Researcher: An exposed tryptophan on a beta strand marks this site on the exodeoxyribonuclease V beta chain from Enterobacterales.

The target is: MVFCWQGKYYLLDYKSNWLGEDSSAYTQPAMAQAMAEHRYDLQYQLYTLALHRYLRHRLADYDYQRHFGGVIYLFLRGVAAEHPGNGIFSCRPDGELVMGMDRLFSGVSRATEAEQ

The starting minibinder is: SRAARRLRRLRRRYAPVVFMIVMSMLGEPMSPREIRRLIRELKEFDRDLEDVEEELDEDDPEDRELREEIRLMRRNIRRFIKYYEEQLQ

Here is the predicted structure of the unmutated complex.
């Protein structure tokens, strides 16, 4: 799902992974470890590239720093209003990394967007 | 299944509400008017999820998994309603 908030675009994805009984198991380090263990780090890099390419195609004045908000993973089992940082994992890759990936795949490009 | 399609439709319909909660949790301020609107939308979402939950077949393994997911979503919704109602006081 792609959203716009104050001129920045975000991709939101839901995760139902079980990391523990309650929100205390869904800290930033715990979610980061789960992302790496399930190779979701590769997934969010691909989502980042897909959203970047989509915005570049759609927005005539596209600028990564101005328009790219990030990719947000919502861990449904860990989100709690009482602990705002728990259950919400956001990532916004370095712009140079994203542009480097985009250049690399432009010579071989087959996929231009991610399925939502 | 039919329940799975309904759940996907509801997730799309209320995705803007979920996104606003996420932005709020990341520190974006909301006005009292925005909070009141969010509470109304959350109550509506909970009601729609209840309707889907009532359609589930307890003997269908897929529907048992959907029930667990729906119960989790409804629990989260109720906690956020309480949280935002307290913000208005």
């Amino acid at each position: 799902m792609v959203f716009c908030w104050q001129g920045k675009y975000y991709l939101l994805d839901y995760k139902s992974n079980w990391l523990g009984e309650d929100s205390s198991a869904y800290t930033q380090p715990a979610m980061a470890q789960a992302m790496a263990e399930h190779r979701y780090d590769l997934q969010y890099q691909l989502y980042t590239l897909a959203l970047h390419r989509y915005l570049r195609h759609r927005l005539a004045d596209y600028d990564y720093q101005r328009h790219f908000g990030g990719v947000i993973y919502l861990f449904l089992r860990g989100v709690a209003a009482e602990h705002p940082g728990n259950g919400i994992f956001s990532c916004r890759p370095d712009g140079e990394l994203v542009m480097g990936m985009d250049r690399l795949f432009s010579g071989v490009s087959r996929a231009t967007e991610a399925e939502q | 299944s039919r329940a799975a399609r309904r759940l996907r439709r509801l997730r799309r319909r209320y995705a803007p509400v979920v996104f606003m909660i996420v932005m709020s949790m990341l520190g974006e301020p909301m006005s009292p008017r925005e909070i009141r609107r969010l509470i109304r939308e959350l109550k509506e979402f909970d009601r729609d999820l209840e309707d889907v939950e009532e359609e589930l077949d307890e003997d269908d393994p897929e529907d048992r998994e959907l029930r667990e997911e729906i119960r989790l979503m409804r629990r989260n919704i109720r906690r956020f309603i309480k949280y935002y109602e307290e913000q208005l006081q």

Modeller: Every structure and outcome here reflects a prediction, not an experiment. The binder's first helix lies across target Phe3, Trp5 and Tyr14, while its third meets target Leu76, Arg77 and the following loop. Each step makes substitutions in the incumbent, the best binder so far.

Researcher: Is the Asn76 to Ser variant predicted to bind worse than the start?

Modeller: Yes, worse. In the third helix, Asn76 hydrogen-bonds to the backbone of target Leu76. Serine may be too short to reach, though the variant has no reliable pose to inspect.

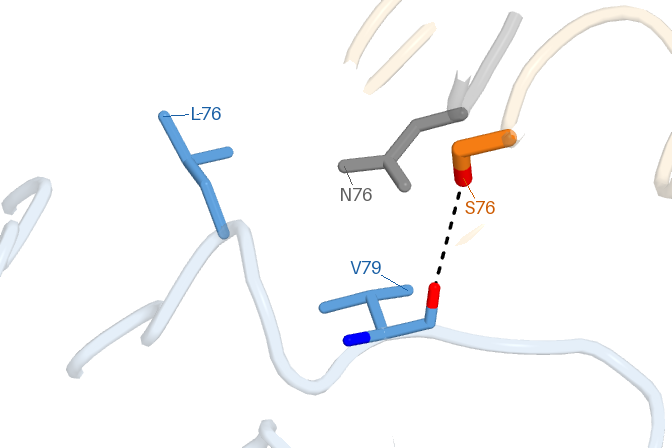
Asn76 to Ser near target Leu76 and Val79, with the old side chain gray, the new orange and target residues blue. In every panel, a dashed line is a polar contact in that particular model; a bond that most other predictions lack is treated as absent in the text.

Researcher: How would you categorise Val22 to Phe?

Modeller: Affinity-reducing, by prediction. Val22, in the first helix, rests against target Ile72. A ring may overcrowd that spot, but the pose is too uncertain to tell.

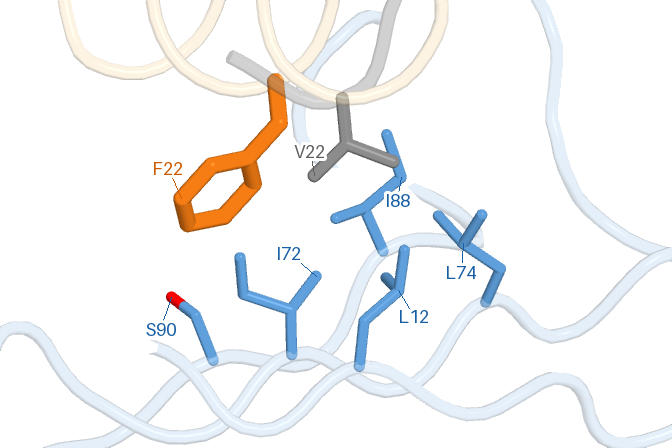
Val22 to Phe near target Ile72, Leu74 and Ile88.

Researcher: Which way do Glu68 to Asp, Phe80 to Met and Tyr83 to Asp push predicted binding?

Modeller: Downward, with no dependable pose. The original third-helix residues supply a salt bridge to target Arg77 and aromatic packing on target Val79 and Ala81. Shortening the acid or losing either ring could be responsible.

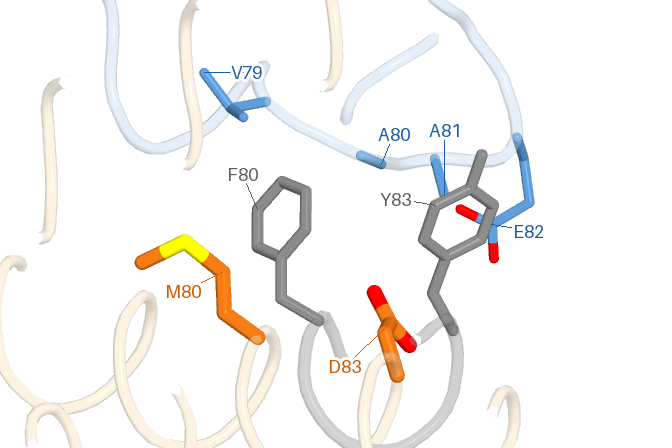
Phe80 to Met and Tyr83 to Asp beside target Val79 to Glu82.

Researcher: Does Arg11 to Lys help or hurt?

Modeller: It helps in the prediction and becomes the incumbent. Both side chains lie against target Tyr14, but binder Met73 now touches target Leu76, and binder Asn76 touches target Val79. The slimmer lysine may let the helices settle closer.

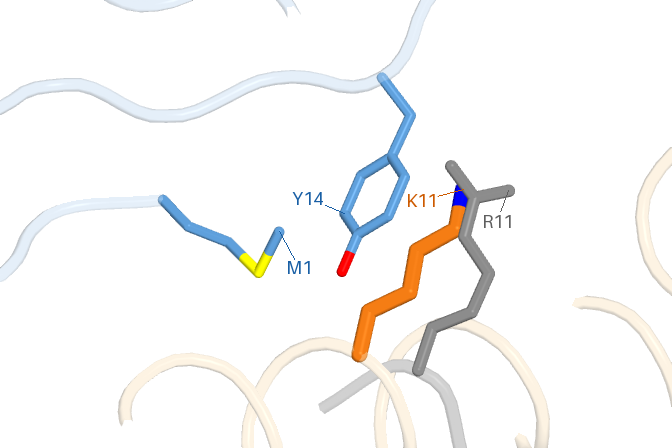
Arg11 to Lys beside target Met1 and Tyr14.

Researcher: Does Val22 to Ala show enhanced predicted affinity?

Modeller: No, comparable, so valine stays. Alanine only grazes target Ile72 and Ile88, but binder Leu26 moves against both, perhaps compensating. The third helix loses some contacts.

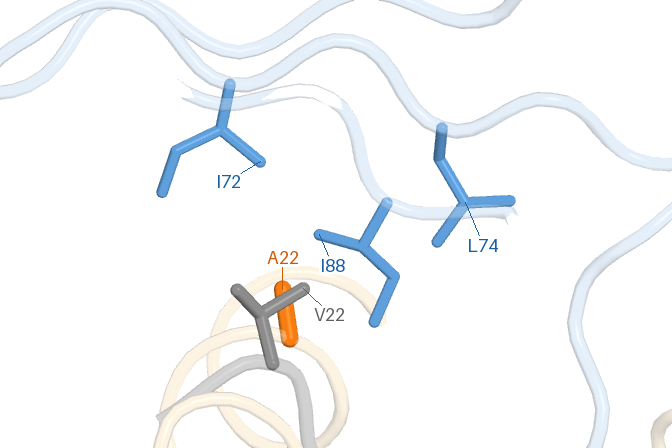
Val22 to Ala near target Ile72, Leu74 and Ile88.

Researcher: How do you evaluate Lys11 to Val with Tyr83 to Lys?

Modeller: A better predicted binder, and both carry forward. Val11 adds target Leu76 to its Tyr14 contact, a natural fit for a nonpolar side chain. Lys83 largely gives up the tyrosine's packing on target Ala81, so that ring appears dispensable.

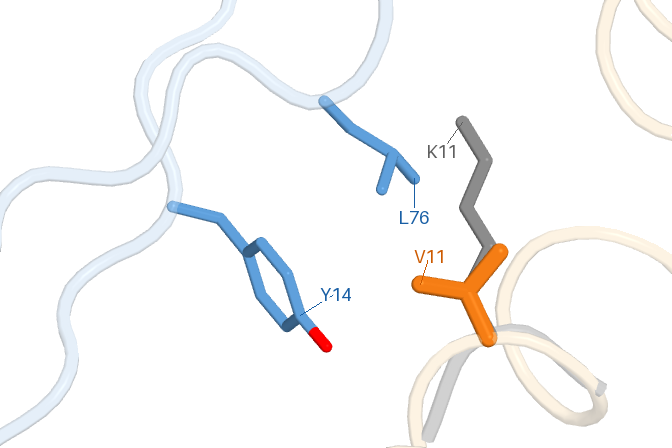
Lys11 to Val by target Tyr14 and Leu76, with the old binder laid onto the new pose.

Researcher: Is the variant with Val11 to Lys, Met25 to Gln and Leu72 to Ile predicted to bind worse?

Modeller: No, better, and it takes over. Lys11 keeps both of valine's partners and adds a backbone hydrogen bond with target Tyr14. Gln25 retains methionine's packing on target Pro84 and Ile88, while its amide bonds to the target's Ala80 backbone. Binder Ile72, like leucine, leans on target Arg77. The new bonds may explain the gain, but no substitution is isolated.

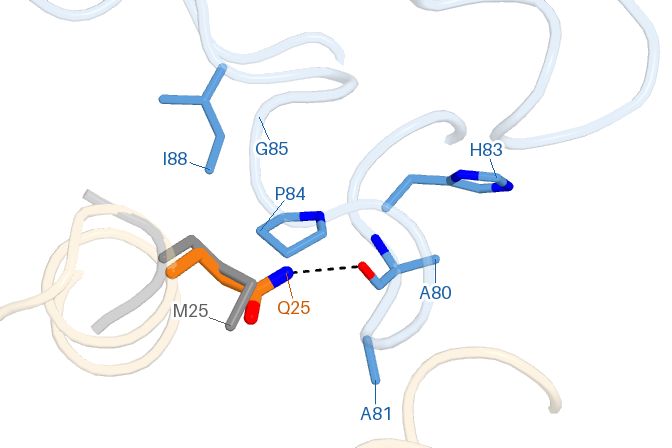
Met25 to Gln among target Ala80, Pro84 and Ile88.

Researcher: What category fits Glu58 to Asp with Asn76 to Ile?

Modeller: Strongly affinity-reducing, as modelled. Loop position 58 has no lasting target contact either way. Asn76 by now hydrogen-bonds to the backbone of target Arg77 and Val79, whereas isoleucine merely touches Val79, making it the likelier cause. Binder Lys11 also loses its hold.

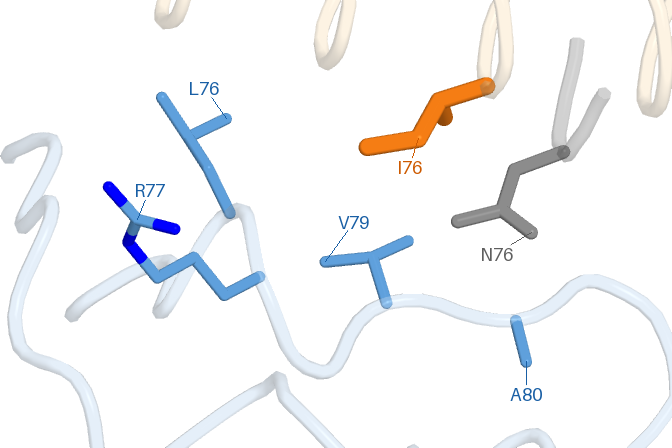
Asn76 to Ile beside target Leu76, Arg77, Val79 and Ala80.

Researcher: Where do Met23 to Ile, Glu28 to Asp and Phe80 to Leu send predicted binding?

Modeller: Sharply downward. Positions 23 and 28 still touch target Trp5. Phe80 spans target Val79, Ala80 and Ala81, but leucine reaches only Ala81, and binder Gln25 trades its bond to target Ala80 for Gly85. Poorer coverage of that loop may be the problem.

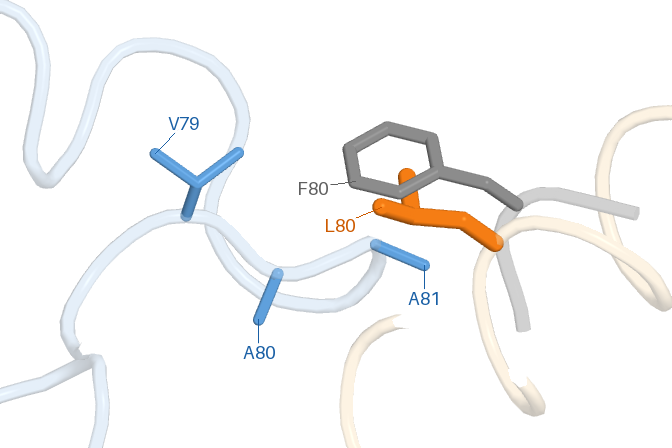
Phe80 to Leu against target Val79, Ala80 and Ala81.

Researcher: Do Ala15 to Ile and Asn76 to Asp help or hurt?

Modeller: They hurt badly in the prediction. Ala15 nestles against target Met1 and Phe3, while the bulkier isoleucine keeps only Met1. Asp76 loses the backbone bonds, plausibly because a carboxylate cannot donate hydrogen bonds. Binder Lys11 detaches too.

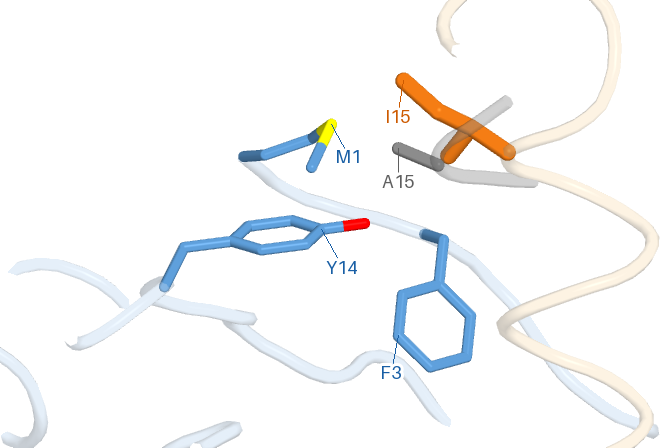
Ala15 to Ile near target Met1, Phe3 and Tyr14.

Researcher: Is predicted affinity enhanced by Val22 to Thr, Pro29 to Arg and Asn76 to Leu?

Modeller: No, greatly diminished. Thr22 puts a hydroxyl among nonpolar residues and loses target Leu74. Arg29, like proline, hardly meets target Trp5. Leu76 on the binder touches target Leu76 and Val79 but forfeits asparagine's hydrogen bonds, again a likely cost.

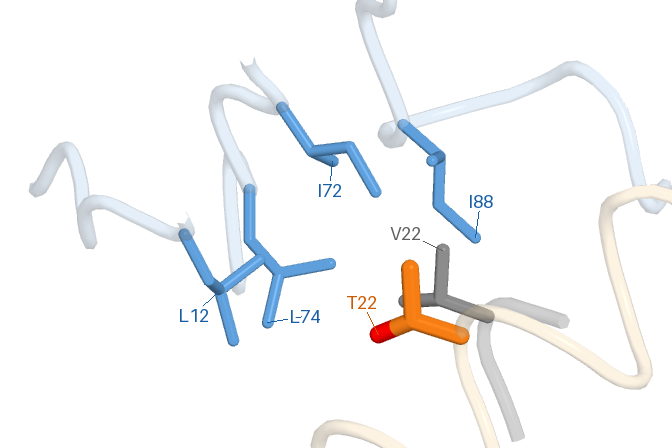
Val22 to Thr among target Leu12, Ile72, Leu74 and Ile88.

Researcher: What is your evaluation of Val22 to Ala, Pro29 to Leu and Leu66 to Val?

Modeller: A better predicted binder, and the new incumbent. Ala22 keeps only target Ile88, Leu29 brushes target Trp5 and Gln6, and position 66 stays off the interface. However, binder Glu28 gains a hydrogen bond to target Trp5, and binder Ala15 reaches target Tyr14. Replacing proline may free the loop, though that is not tested alone.

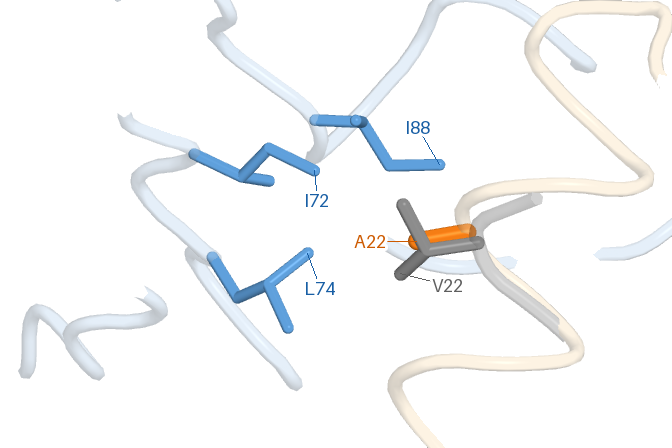
Val22 to Ala beside target Ile72, Leu74 and Ile88.

Researcher: Do Glu28 to Lys, Glu69 to Val and Phe80 to Leu make predicted binding worse?

Modeller: Yes, far worse. Lys28 still lies on target Trp5 but cannot accept a hydrogen bond from its indole. Leu80 lets go of target Val79, and position 69 only skims target Arg77 either way. Either lost contact could matter.

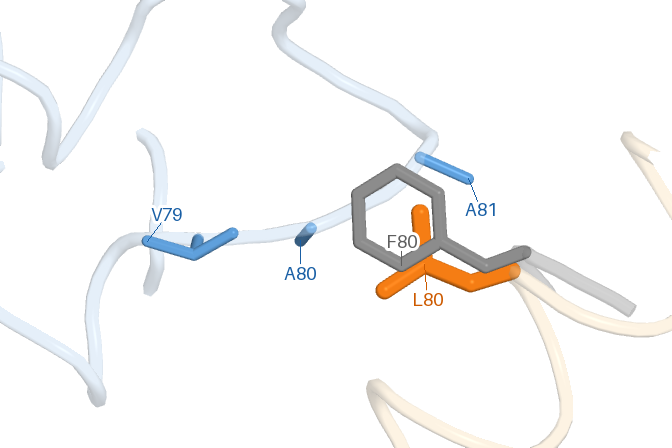
Phe80 to Leu next to target Val79, Ala80 and Ala81.

Researcher: How would you categorise Asn76 to Ile alone?

Modeller: Affinity-reducing in the model. Isoleucine touches target Leu76 and Val79, but the bonds to the target's Arg77 and Val79 backbone vanish. Nonpolar contact apparently cannot replace the amide.

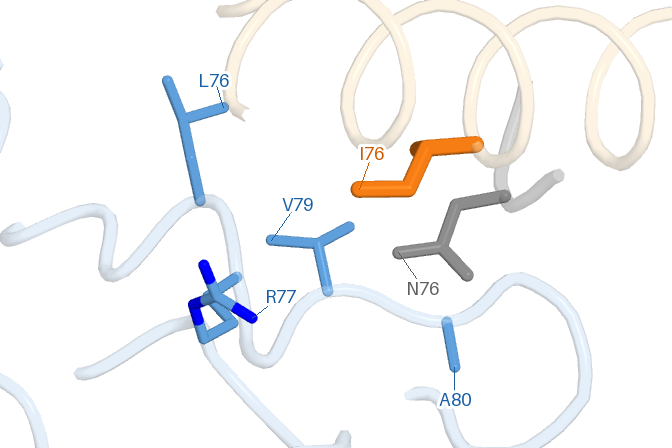
Asn76 to Ile near target Leu76, Arg77, Val79 and Ala80.

Researcher: In which direction do Met30 to Leu and Leu38 to Ile move predicted binding?

Modeller: It stays about level, so neither is kept. Leucine covers target Trp5 as methionine does, and position 38, in the second helix, makes no consistent target contact.

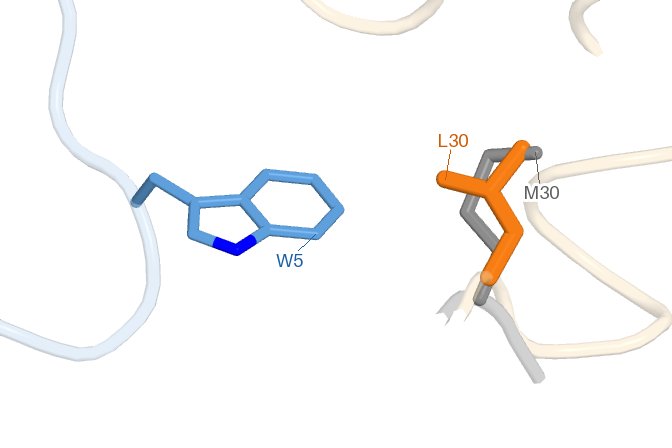
Met30 to Leu against target Trp5.

Researcher: Do Val18 to Ile, Glu28 to Tyr and Ile72 to Lys help or hurt?

Modeller: They hurt predicted binding. Ile18 adds target Tyr14 to its Leu76 contact, but Tyr28 loses the hydrogen bond to target Trp5. Lys72 takes over binder Arg71's salt bridge to target Glu21 and brings positive charge close to target Arg77. The lost bond or the repulsion may outweigh the gains.

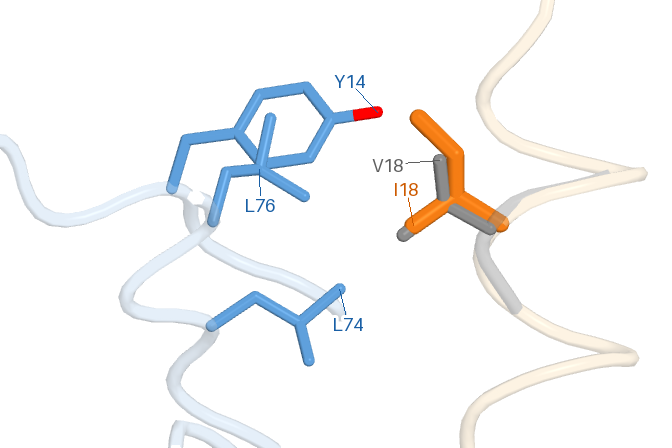
Val18 to Ile near target Tyr14, Leu74 and Leu76.

Researcher: Which design comes out best?

Modeller: The incumbent carrying Lys11, Ala22, Gln25, Leu29, Val66, Ile72 and Lys83. It is predicted to bind far better than the start, with a confidently modelled interface.

Its sequence is: SRAARRLRRLKRRYAPVVFMIAMSQLGELMSPREIRRLIRELKEFDRDLEDVEEELDEDDPEDREVREEIRIMRRNIRRFIKKYEEQLQ

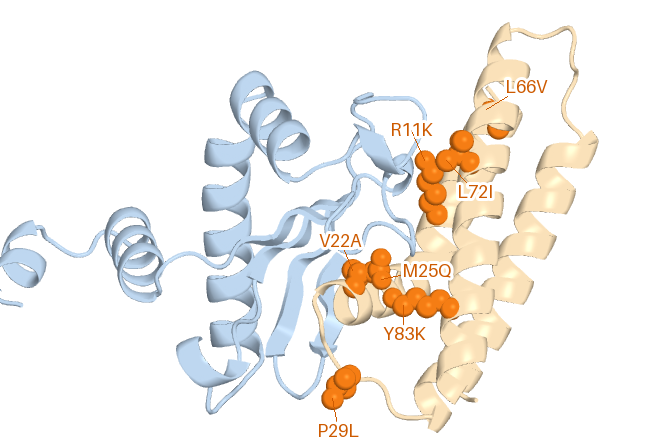
The final complex, with the target pale blue, the binder pale orange and side chains that differ from the start as orange spheres.

Researcher: What does this target want from a binder?

Modeller: The predictions favor a largely nonpolar first helix over the target's strands, with binder Phe19 and Met23 against target Trp5 and Tyr10, and small residues at binder positions 15 and 22. Binder Lys11 suits target Tyr14 and Leu76, and either methionine or leucine serves at binder position 30.

Polar anchors surround that patch. Binder Asn76, bonding to the target's loop backbone, has the firmest support. Binder Gln25 at target Ala80, Glu28 at target Trp5 and the Phe80 ring across the loop also look valuable, though they change only in combinations.

The predictions argue against replacing Asn76 or putting a ring at position 22 and, more tentatively, against enlarging Ala15, losing Phe80 or placing positive charge beside target Arg77.